Substitutions in a nanobody designed against a ParB/Sulfiredoxin domain-containing protein

The nanobody covered a surface of the ParB/Sulfiredoxin domain-containing protein where two helical stretches met neighbouring loops. The helices presented glutamates among small hydrophobic side chains, next to a patch of aromatic and aliphatic residues.

Target sequence: MTNVITISSQKFLDEEIVAEKIAAEDFTVFVSPSFEIDGEEYRLMLDGHHSFAAAKEAGVEPVIIEQDGTDNDTICLLNAGNIDDFLAVNRNDCDFYDISTGRDVW

Starting nanobody: EVQLQASGGGLVQAGGSLRLSCAASGRTSSAINYAWFRQAPGKEREFVTAIYRVSGRTSYTDSVKGRFTISRDNAKNTVYLEMNSLKPEDTAVYYCATLSFYLSLSDLEEEDLDYWGQGTQVTVSS

Predicted structure:
């Protein structure tokens, strides 16, 4: 069984935006293509953190949409095999963590 | 850093009621949700109830459903636990705690919580 670990580096959310997402039923989350580090498969949540929180609060599963390089040009780094630079350019307000557990990765 | 101050515990006879409060202060970089756990003498800390800060949706452990009510006042950064029809087995130290936006309120474990208050003792006499 292959698990893709969804990670994030953003923990700050605006509660008013979360409330707007709940009211709009907007539960769409955007992720990178998957990549491998030390035998584990990961993907980065690139956008939709407020929608993810809204889905949790509404008790529904988020809709996961994988982006490509036309959606987010930093994915070109990932496609070139430069995982470290991809992560560095996308680092937001905290170290990378597994969004399902809240525990830092690596 | 978030600091949590729980209060409202005490001694009450079976069938009685208590209201616990937990005031949150300090800054956080993320939206937080609230939970109550309790620890009876000689036992592990166990989940009691939790509430989503934005929606107000709640989760309860089975043994307290219908008797306990969690609520929050976001303007005061305070979460409450109304405990009715108290039983001797409700005797415990009650802890409030916070968790991040990415966690479901179902199946919460002690390890899932970010910040903990110091607890308040509830004693229910038979």

All structures and outcomes were computed by prediction, and none was measured. Numbering runs sequentially along each chain and follows no antibody scheme.

At the start, the binder's CDR2 loop lay against the helices, with Arg53 paired with target Glu15, and Tyr52, Val54, Ser55 and Arg57 gathered around target Glu57. In CDR3, Phe101 and Tyr102 covered the hydrophobic patch around target Phe52 and Ile99.

In round 1, following substitution of tyrosine 52 to leucine and glutamate 111 to glutamine, the target was predicted to be bound far worse than by the starting design. Tyr52 had rested against target Lys56 and Glu57 and hydrogen bonded to the Lys56 backbone, whereas Glu111 only grazed target Arg103. The variant could not be placed reliably, but losing the tyrosine ring and hydroxyl seemed the likelier cause.

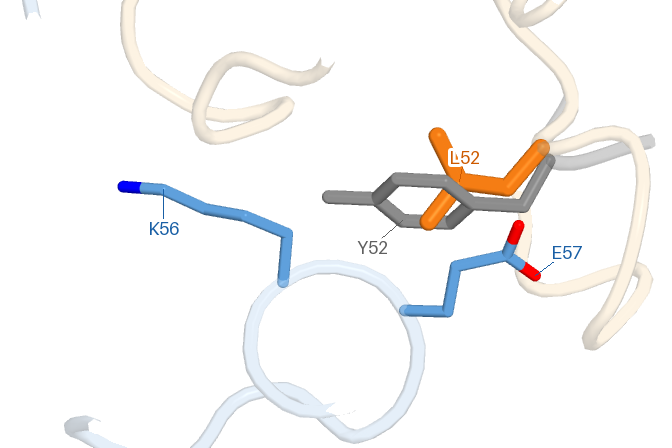
Tyrosine 52 to leucine, overlaid on the earlier pose near target Lys56 and Glu57, with the old side chain gray, the new one orange and target residues blue. Each close-up shows one of several predicted models, with close polar atoms joined by dashes; the text goes by what most predictions agree on, which may be fewer bonds.

The round 2 variant, tyrosine 52 to arginine with arginine 57 to phenylalanine, was predicted to bind far worse. Binder Arg57 had hydrogen bonded to the backbone of target Glu57 and lain against target Ala58. A phenylalanine side chain cannot donate that bond, although without a dependable pose neither substitution could be singled out.

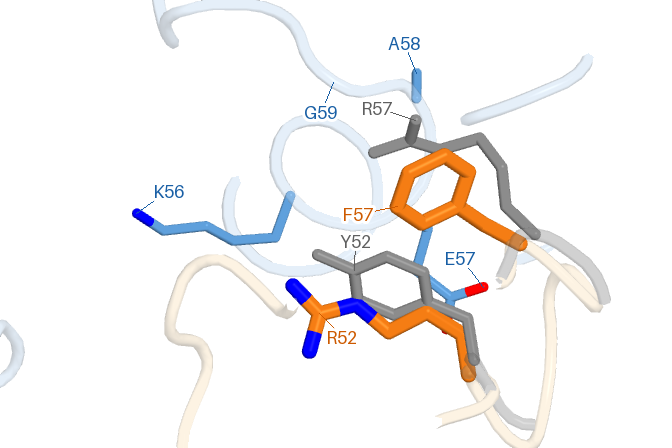
Arginine 57 to phenylalanine and tyrosine 52 to arginine, overlaid on the earlier pose beside target Lys56 to Gly59.

In round 3, serine 29 to tyrosine with arginine 57 to isoleucine read as a loss in predicted affinity. Ser29 had only brushed target Phe12 and Leu13, while isoleucine removed the arginine's capacity to bond to the target backbone. That may explain the loss, but the variant's position was uncertain.

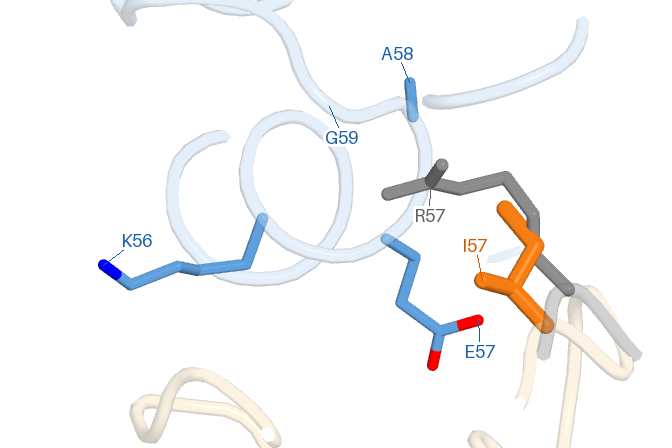
Arginine 57 to isoleucine near target Glu57 and Ala58.

For round 4, valine 54 to isoleucine, phenylalanine 101 to tryptophan and leucine 103 to glycine, predicted binding was down. Val54 had fitted against target Glu15, Val18, Ala19 and Glu57, and Phe101 against target Lys11, Leu13, Phe52, Ala53 and Ile99. Leu103 was peripheral. Two packed side chains grew while glycine probably loosened CDR3, and no reliable pose emerged to distinguish these effects.

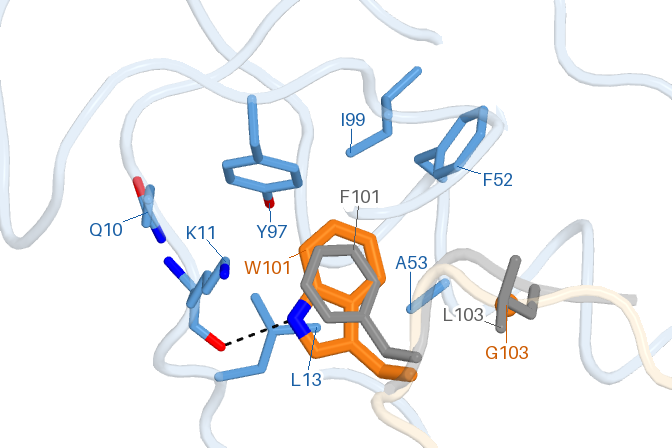
Phenylalanine 101 to tryptophan and leucine 103 to glycine, with target Leu13, Phe52 and Ile99.

The round 5 mutant carried serine 29 to phenylalanine, serine 100 to aspartate and phenylalanine 101 to tryptophan; predicted target binding was enhanced. Phe29 in CDR1 now leaned on target Lys11, while position 100 still made no lasting contact. Trp101 kept most of the phenylalanine's partners, reached target His49 and hydrogen bonded to the target Lys11 backbone. Its indole offers a broader face and an NH donor, which plausibly helped, though the same substitution had been part of the loss in round 4. All three were carried forward in the best design so far.

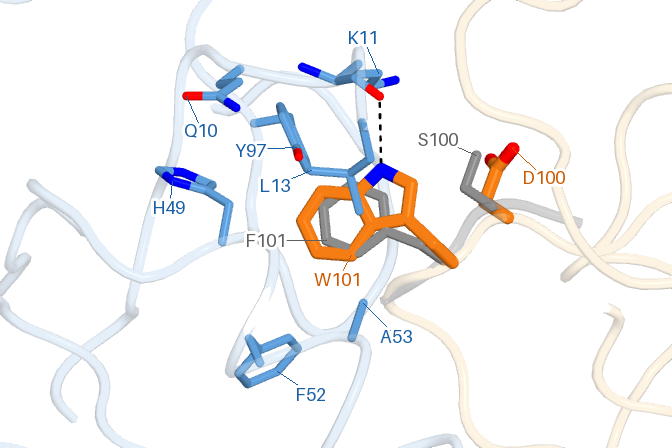
Phenylalanine 101 to tryptophan and serine 100 to aspartate, with target Lys11, His49 and Phe52.

Following valine 54 to isoleucine, serine 106 to aspartate and leucine 113 to phenylalanine in round 6, the target was expected to be bound far worse than by the best design so far. Ile54 touched target Glu15 but lost valine's packing with target Ala19 and Ile22 and its backbone hydrogen bond to target Glu57. Positions 106 and 113 had no steady contacts before or after, and binder Glu111 gained a backbone bond to target Arg103. The helical surface may have had little room for the larger side chain.

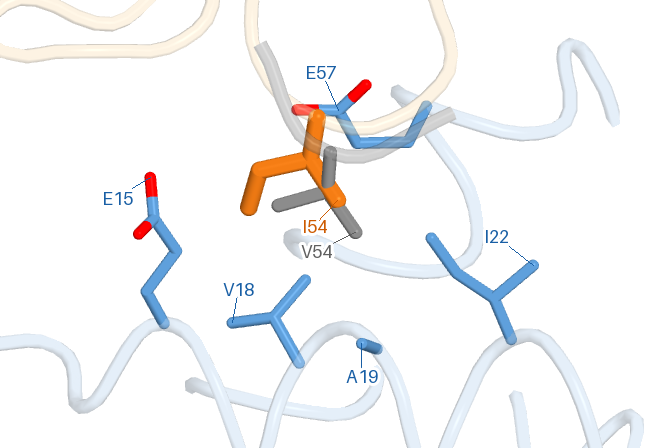
Valine 54 to isoleucine among target Glu15, Val18, Ala19, Ile22 and Glu57.

The round 7 variant, asparagine 33 to tyrosine, tyrosine 52 to aspartate and arginine 57 to valine, was modelled as binding far worse. Asn33 had been marginal, but Tyr52 and Arg57 had both bonded to the target backbone. No trustworthy pose was found. Adding a negative charge and removing a positive one beside target Glu57 was probably unfavorable.

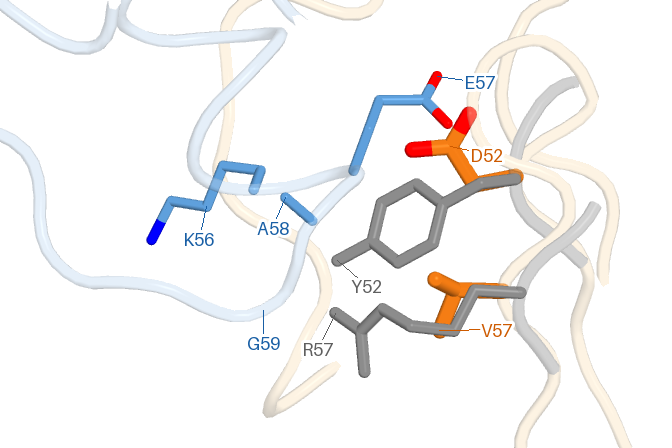
Arginine 57 to valine and tyrosine 52 to aspartate, overlaid on the earlier pose beside target Lys56 to Gly59.

In round 8, phenylalanine 29 to aspartate with tyrosine 52 to leucine amounted to a large loss in predicted affinity. The rings that had met target Lys11, Lys56 and Glu57 were gone, and the binder's placement was unresolved. Leucine at 52 had now fared badly with different partners, suggesting that hydrophobicity alone could not replace tyrosine.

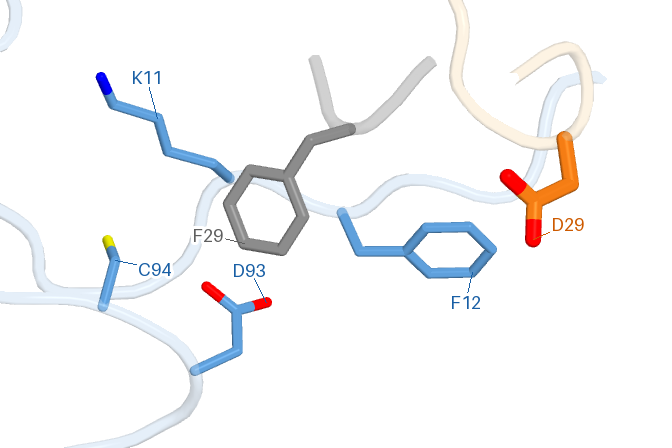
Phenylalanine 29 to aspartate, overlaid on the earlier pose near target Lys11 and Asp93.

For round 9, tyrosine 52 to isoleucine and arginine 53 to proline, computed binding was down. Ile52 still met target Glu57 but lost the contacts with target Lys56, and Pro53 gave up the salt bridge to target Glu15. New salt bridges, from binder Arg72 to target Glu15 and binder Asp114 to target Arg103, apparently did not compensate.

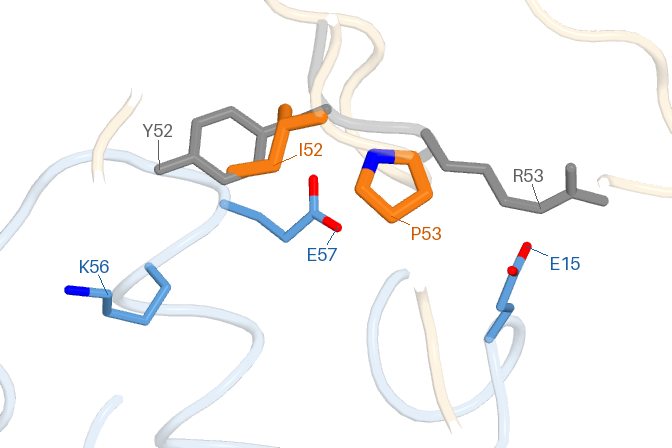
Tyrosine 52 to isoleucine and arginine 53 to proline, with target Glu15, Lys56 and Glu57.

The round 10 mutant carried leucine 103 to isoleucine and serine 104 to tryptophan; predicted binding was greatly diminished. Both original CDR3 residues had only skimmed the target near its Lys56, and the variant had no reliable pose, so the contacts did not explain the result.

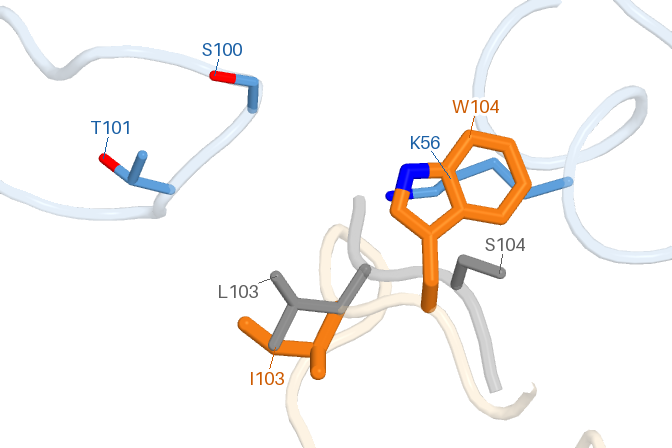
Serine 104 to tryptophan and leucine 103 to isoleucine near target Lys56, Ser100 and Thr101.

Following serine 55 to threonine and aspartate 114 to tyrosine in round 11, the target was predicted to be held far more weakly. Ser55 had hydrogen bonded to target Glu57 through both its backbone and its hydroxyl, while Asp114 had no steady contact. Threonine keeps the hydroxyl, but its methyl group may have crowded this close arrangement. The new pose was too uncertain to confirm that.

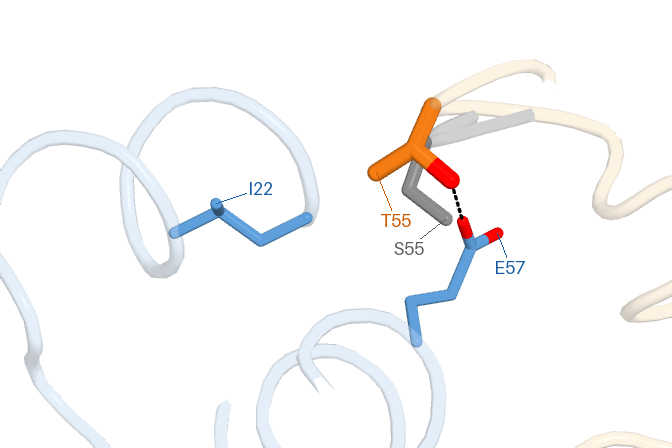
Serine 55 to threonine beside target Ile22 and Glu57.

The round 12 variant, isoleucine 32 to valine with asparagine 33 to alanine, was predicted to bind better. The smaller CDR1 residues touched the target less: Val32 gave up packing against target Leu13, and Ala33 lost a glancing contact with target Glu57. Elsewhere, Trp101 left target Leu13 and reached target Thr101, Val54 exchanged target Ile22 for Glu15, and Tyr52 lost its hydrogen bond. Trimming CDR1 may have let the other loops settle differently, though the contacts gave no clear reason for the gain. Both substitutions were carried forward.

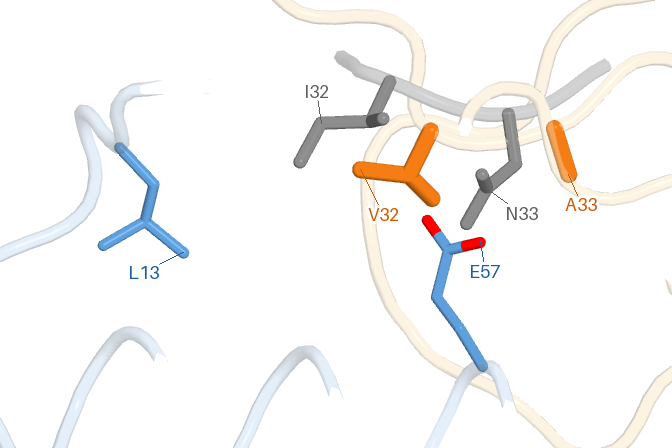
Isoleucine 32 to valine and asparagine 33 to alanine, with target Leu13 and Glu57.

In round 13, arginine 53 to asparagine, serine 55 to arginine and tyrosine 102 to arginine read as a large loss in predicted affinity against the updated design. They removed the salt bridge to target Glu15, the hydroxyl bonded to target Glu57, and a ring that by then lay against target Leu13, Ala53, Lys56 and Glu57. No convincing pose remained, and any of these could have been responsible.

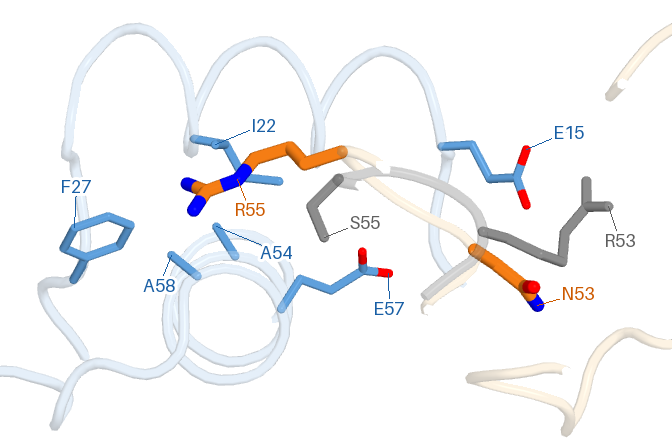
Serine 55 to arginine and arginine 53 to asparagine, overlaid on the earlier pose near target Glu15, Ile22 and Glu57.

For round 14, valine 54 to arginine and tryptophan 101 to valine, modelled binding was sharply down. The binder adopted a different pose, with Arg54 forming salt bridges to target Asp14 and Glu16. Val101 met only target Phe12, whereas tryptophan had covered the patch around target Phe52 and Tyr97 and bonded to the target Ile99 backbone. The new charge pairs seemed a poor exchange for that packing.

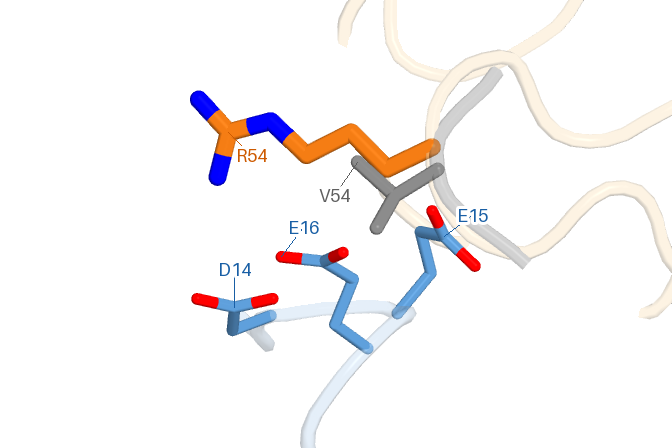
Valine 54 to arginine near target Asp14, Glu15 and Glu16, with the old binder overlaid on the new pose.

The round 15 mutant carried valine 32 to alanine, arginine 53 to lysine and leucine 103 to methionine; computed binding was greatly diminished. Lys53 kept the salt bridge to target Glu15, position 32 stayed marginal, and Met103 lost leucine's contact with target Thr101. These modest changes did not account for so large a drop.

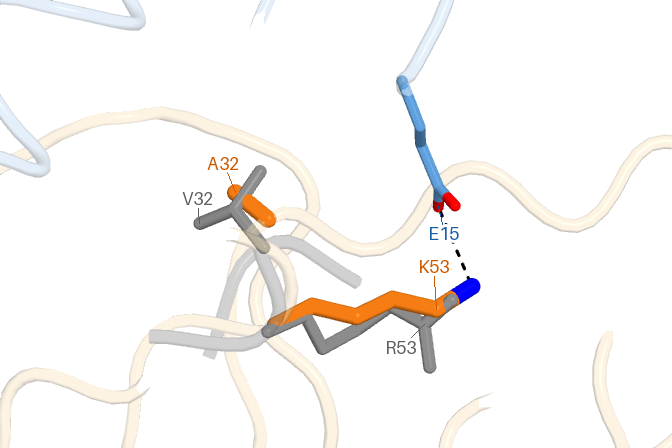
Arginine 53 to lysine and valine 32 to alanine, with target Glu15.

Following arginine 53 to aspartate and tryptophan 101 to phenylalanine in round 16, the target was expected to be bound far worse. Asp53 put a negative charge beside target Glu15, probably turning attraction into repulsion. Phe101 met target Lys11, Tyr97 and Gly102 but lost target Phe52, Ile99 and Thr101, along with the hydrogen bond to the Ile99 backbone. A new bond from binder Tyr102 to target Glu57 did not appear to offset this.

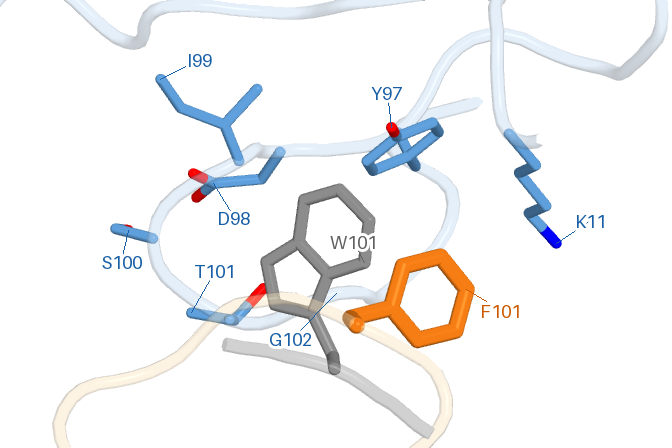
Tryptophan 101 to phenylalanine near target Lys11 and Tyr97 to Gly102.

The round 17 variant, alanine 31 to phenylalanine, tyrosine 52 to lysine and arginine 57 to leucine, was predicted to bind far worse. Ala31 had made no lasting contact, so the likelier causes were losing the ring against target Lys56 and Glu57 and the hydrogen bond to the Glu57 backbone. The new contacts could not be determined.

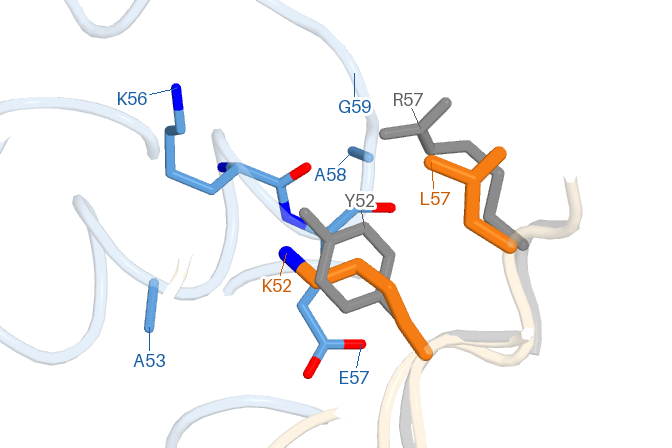
Arginine 57 to leucine and tyrosine 52 to lysine, overlaid on the earlier pose near target Lys56, Glu57 and Ala58.

In round 18, tyrosine 52 to lysine with valine 54 to proline gave a large loss in predicted affinity. Lysine replaced a flat ring with a flexible, positive side chain beside target Lys56. Proline lacks a backbone NH and may have distorted the loop where Val54 had hydrogen bonded to target Glu57. No credible pose was available to check either idea.

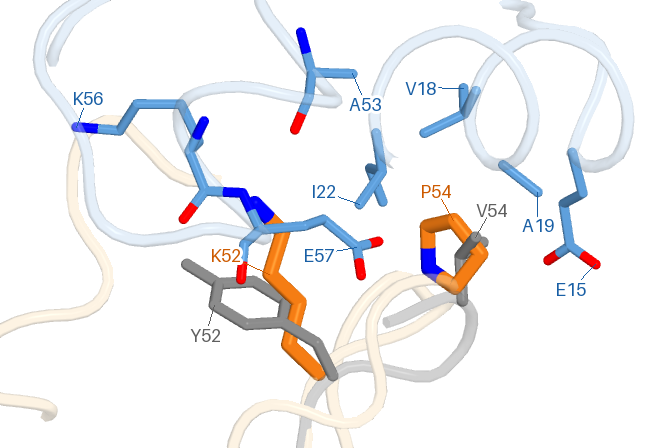
Valine 54 to proline and tyrosine 52 to lysine, overlaid on the earlier pose near target Val18, Lys56 and Glu57.

The best design overall came from round 12 and combined serine 29 to phenylalanine, isoleucine 32 to valine, asparagine 33 to alanine, serine 100 to aspartate and phenylalanine 101 to tryptophan. It was predicted to bind far better than the start, with moderate confidence in its interface.

Final nanobody: EVQLQASGGGLVQAGGSLRLSCAASGRTFSAVAYAWFRQAPGKEREFVTAIYRVSGRTSYTDSVKGRFTISRDNAKNTVYLEMNSLKPEDTAVYYCATLDWYLSLSDLEEEDLDYWGQGTQVTVSS

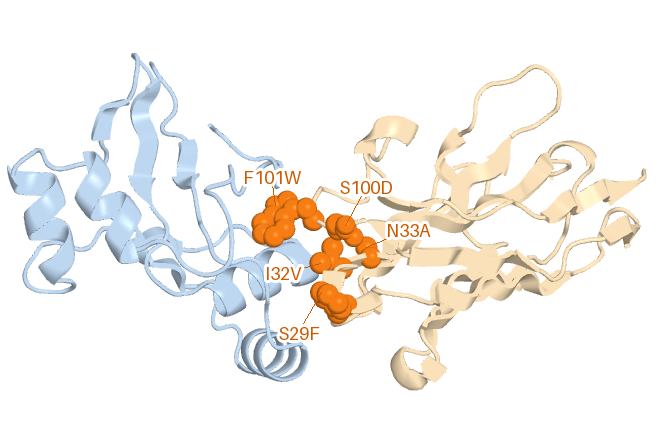
The final complex, with the target pale blue, the binder pale orange and side chains that differ from the start as orange spheres.

The predictions favored a binder that kept CDR2 intact against target Glu15 and Glu57: an aromatic Tyr52 for packing, Arg53 for the salt bridge, a compact Val54 against the helices, a small hydrogen-bonding Ser55, and Arg57 to reach the target backbone. In CDR3 they favored large aromatics, with Trp101 on the patch around target Phe52 and Ile99 and Tyr102 beside it, while Leu103 met target Thr101. In CDR1, the preferred design had Phe29 and small side chains at 32 and 33.

Because substitutions always came in groups, these preferences remained inferences. Still, every variant that altered CDR2 or Leu103 fared worse, even when the change was conservative. The predictions argued against replacing the ring at binder position 52, placing an acid at 53, adding bulk at 54 or 55, or making 57 hydrophobic.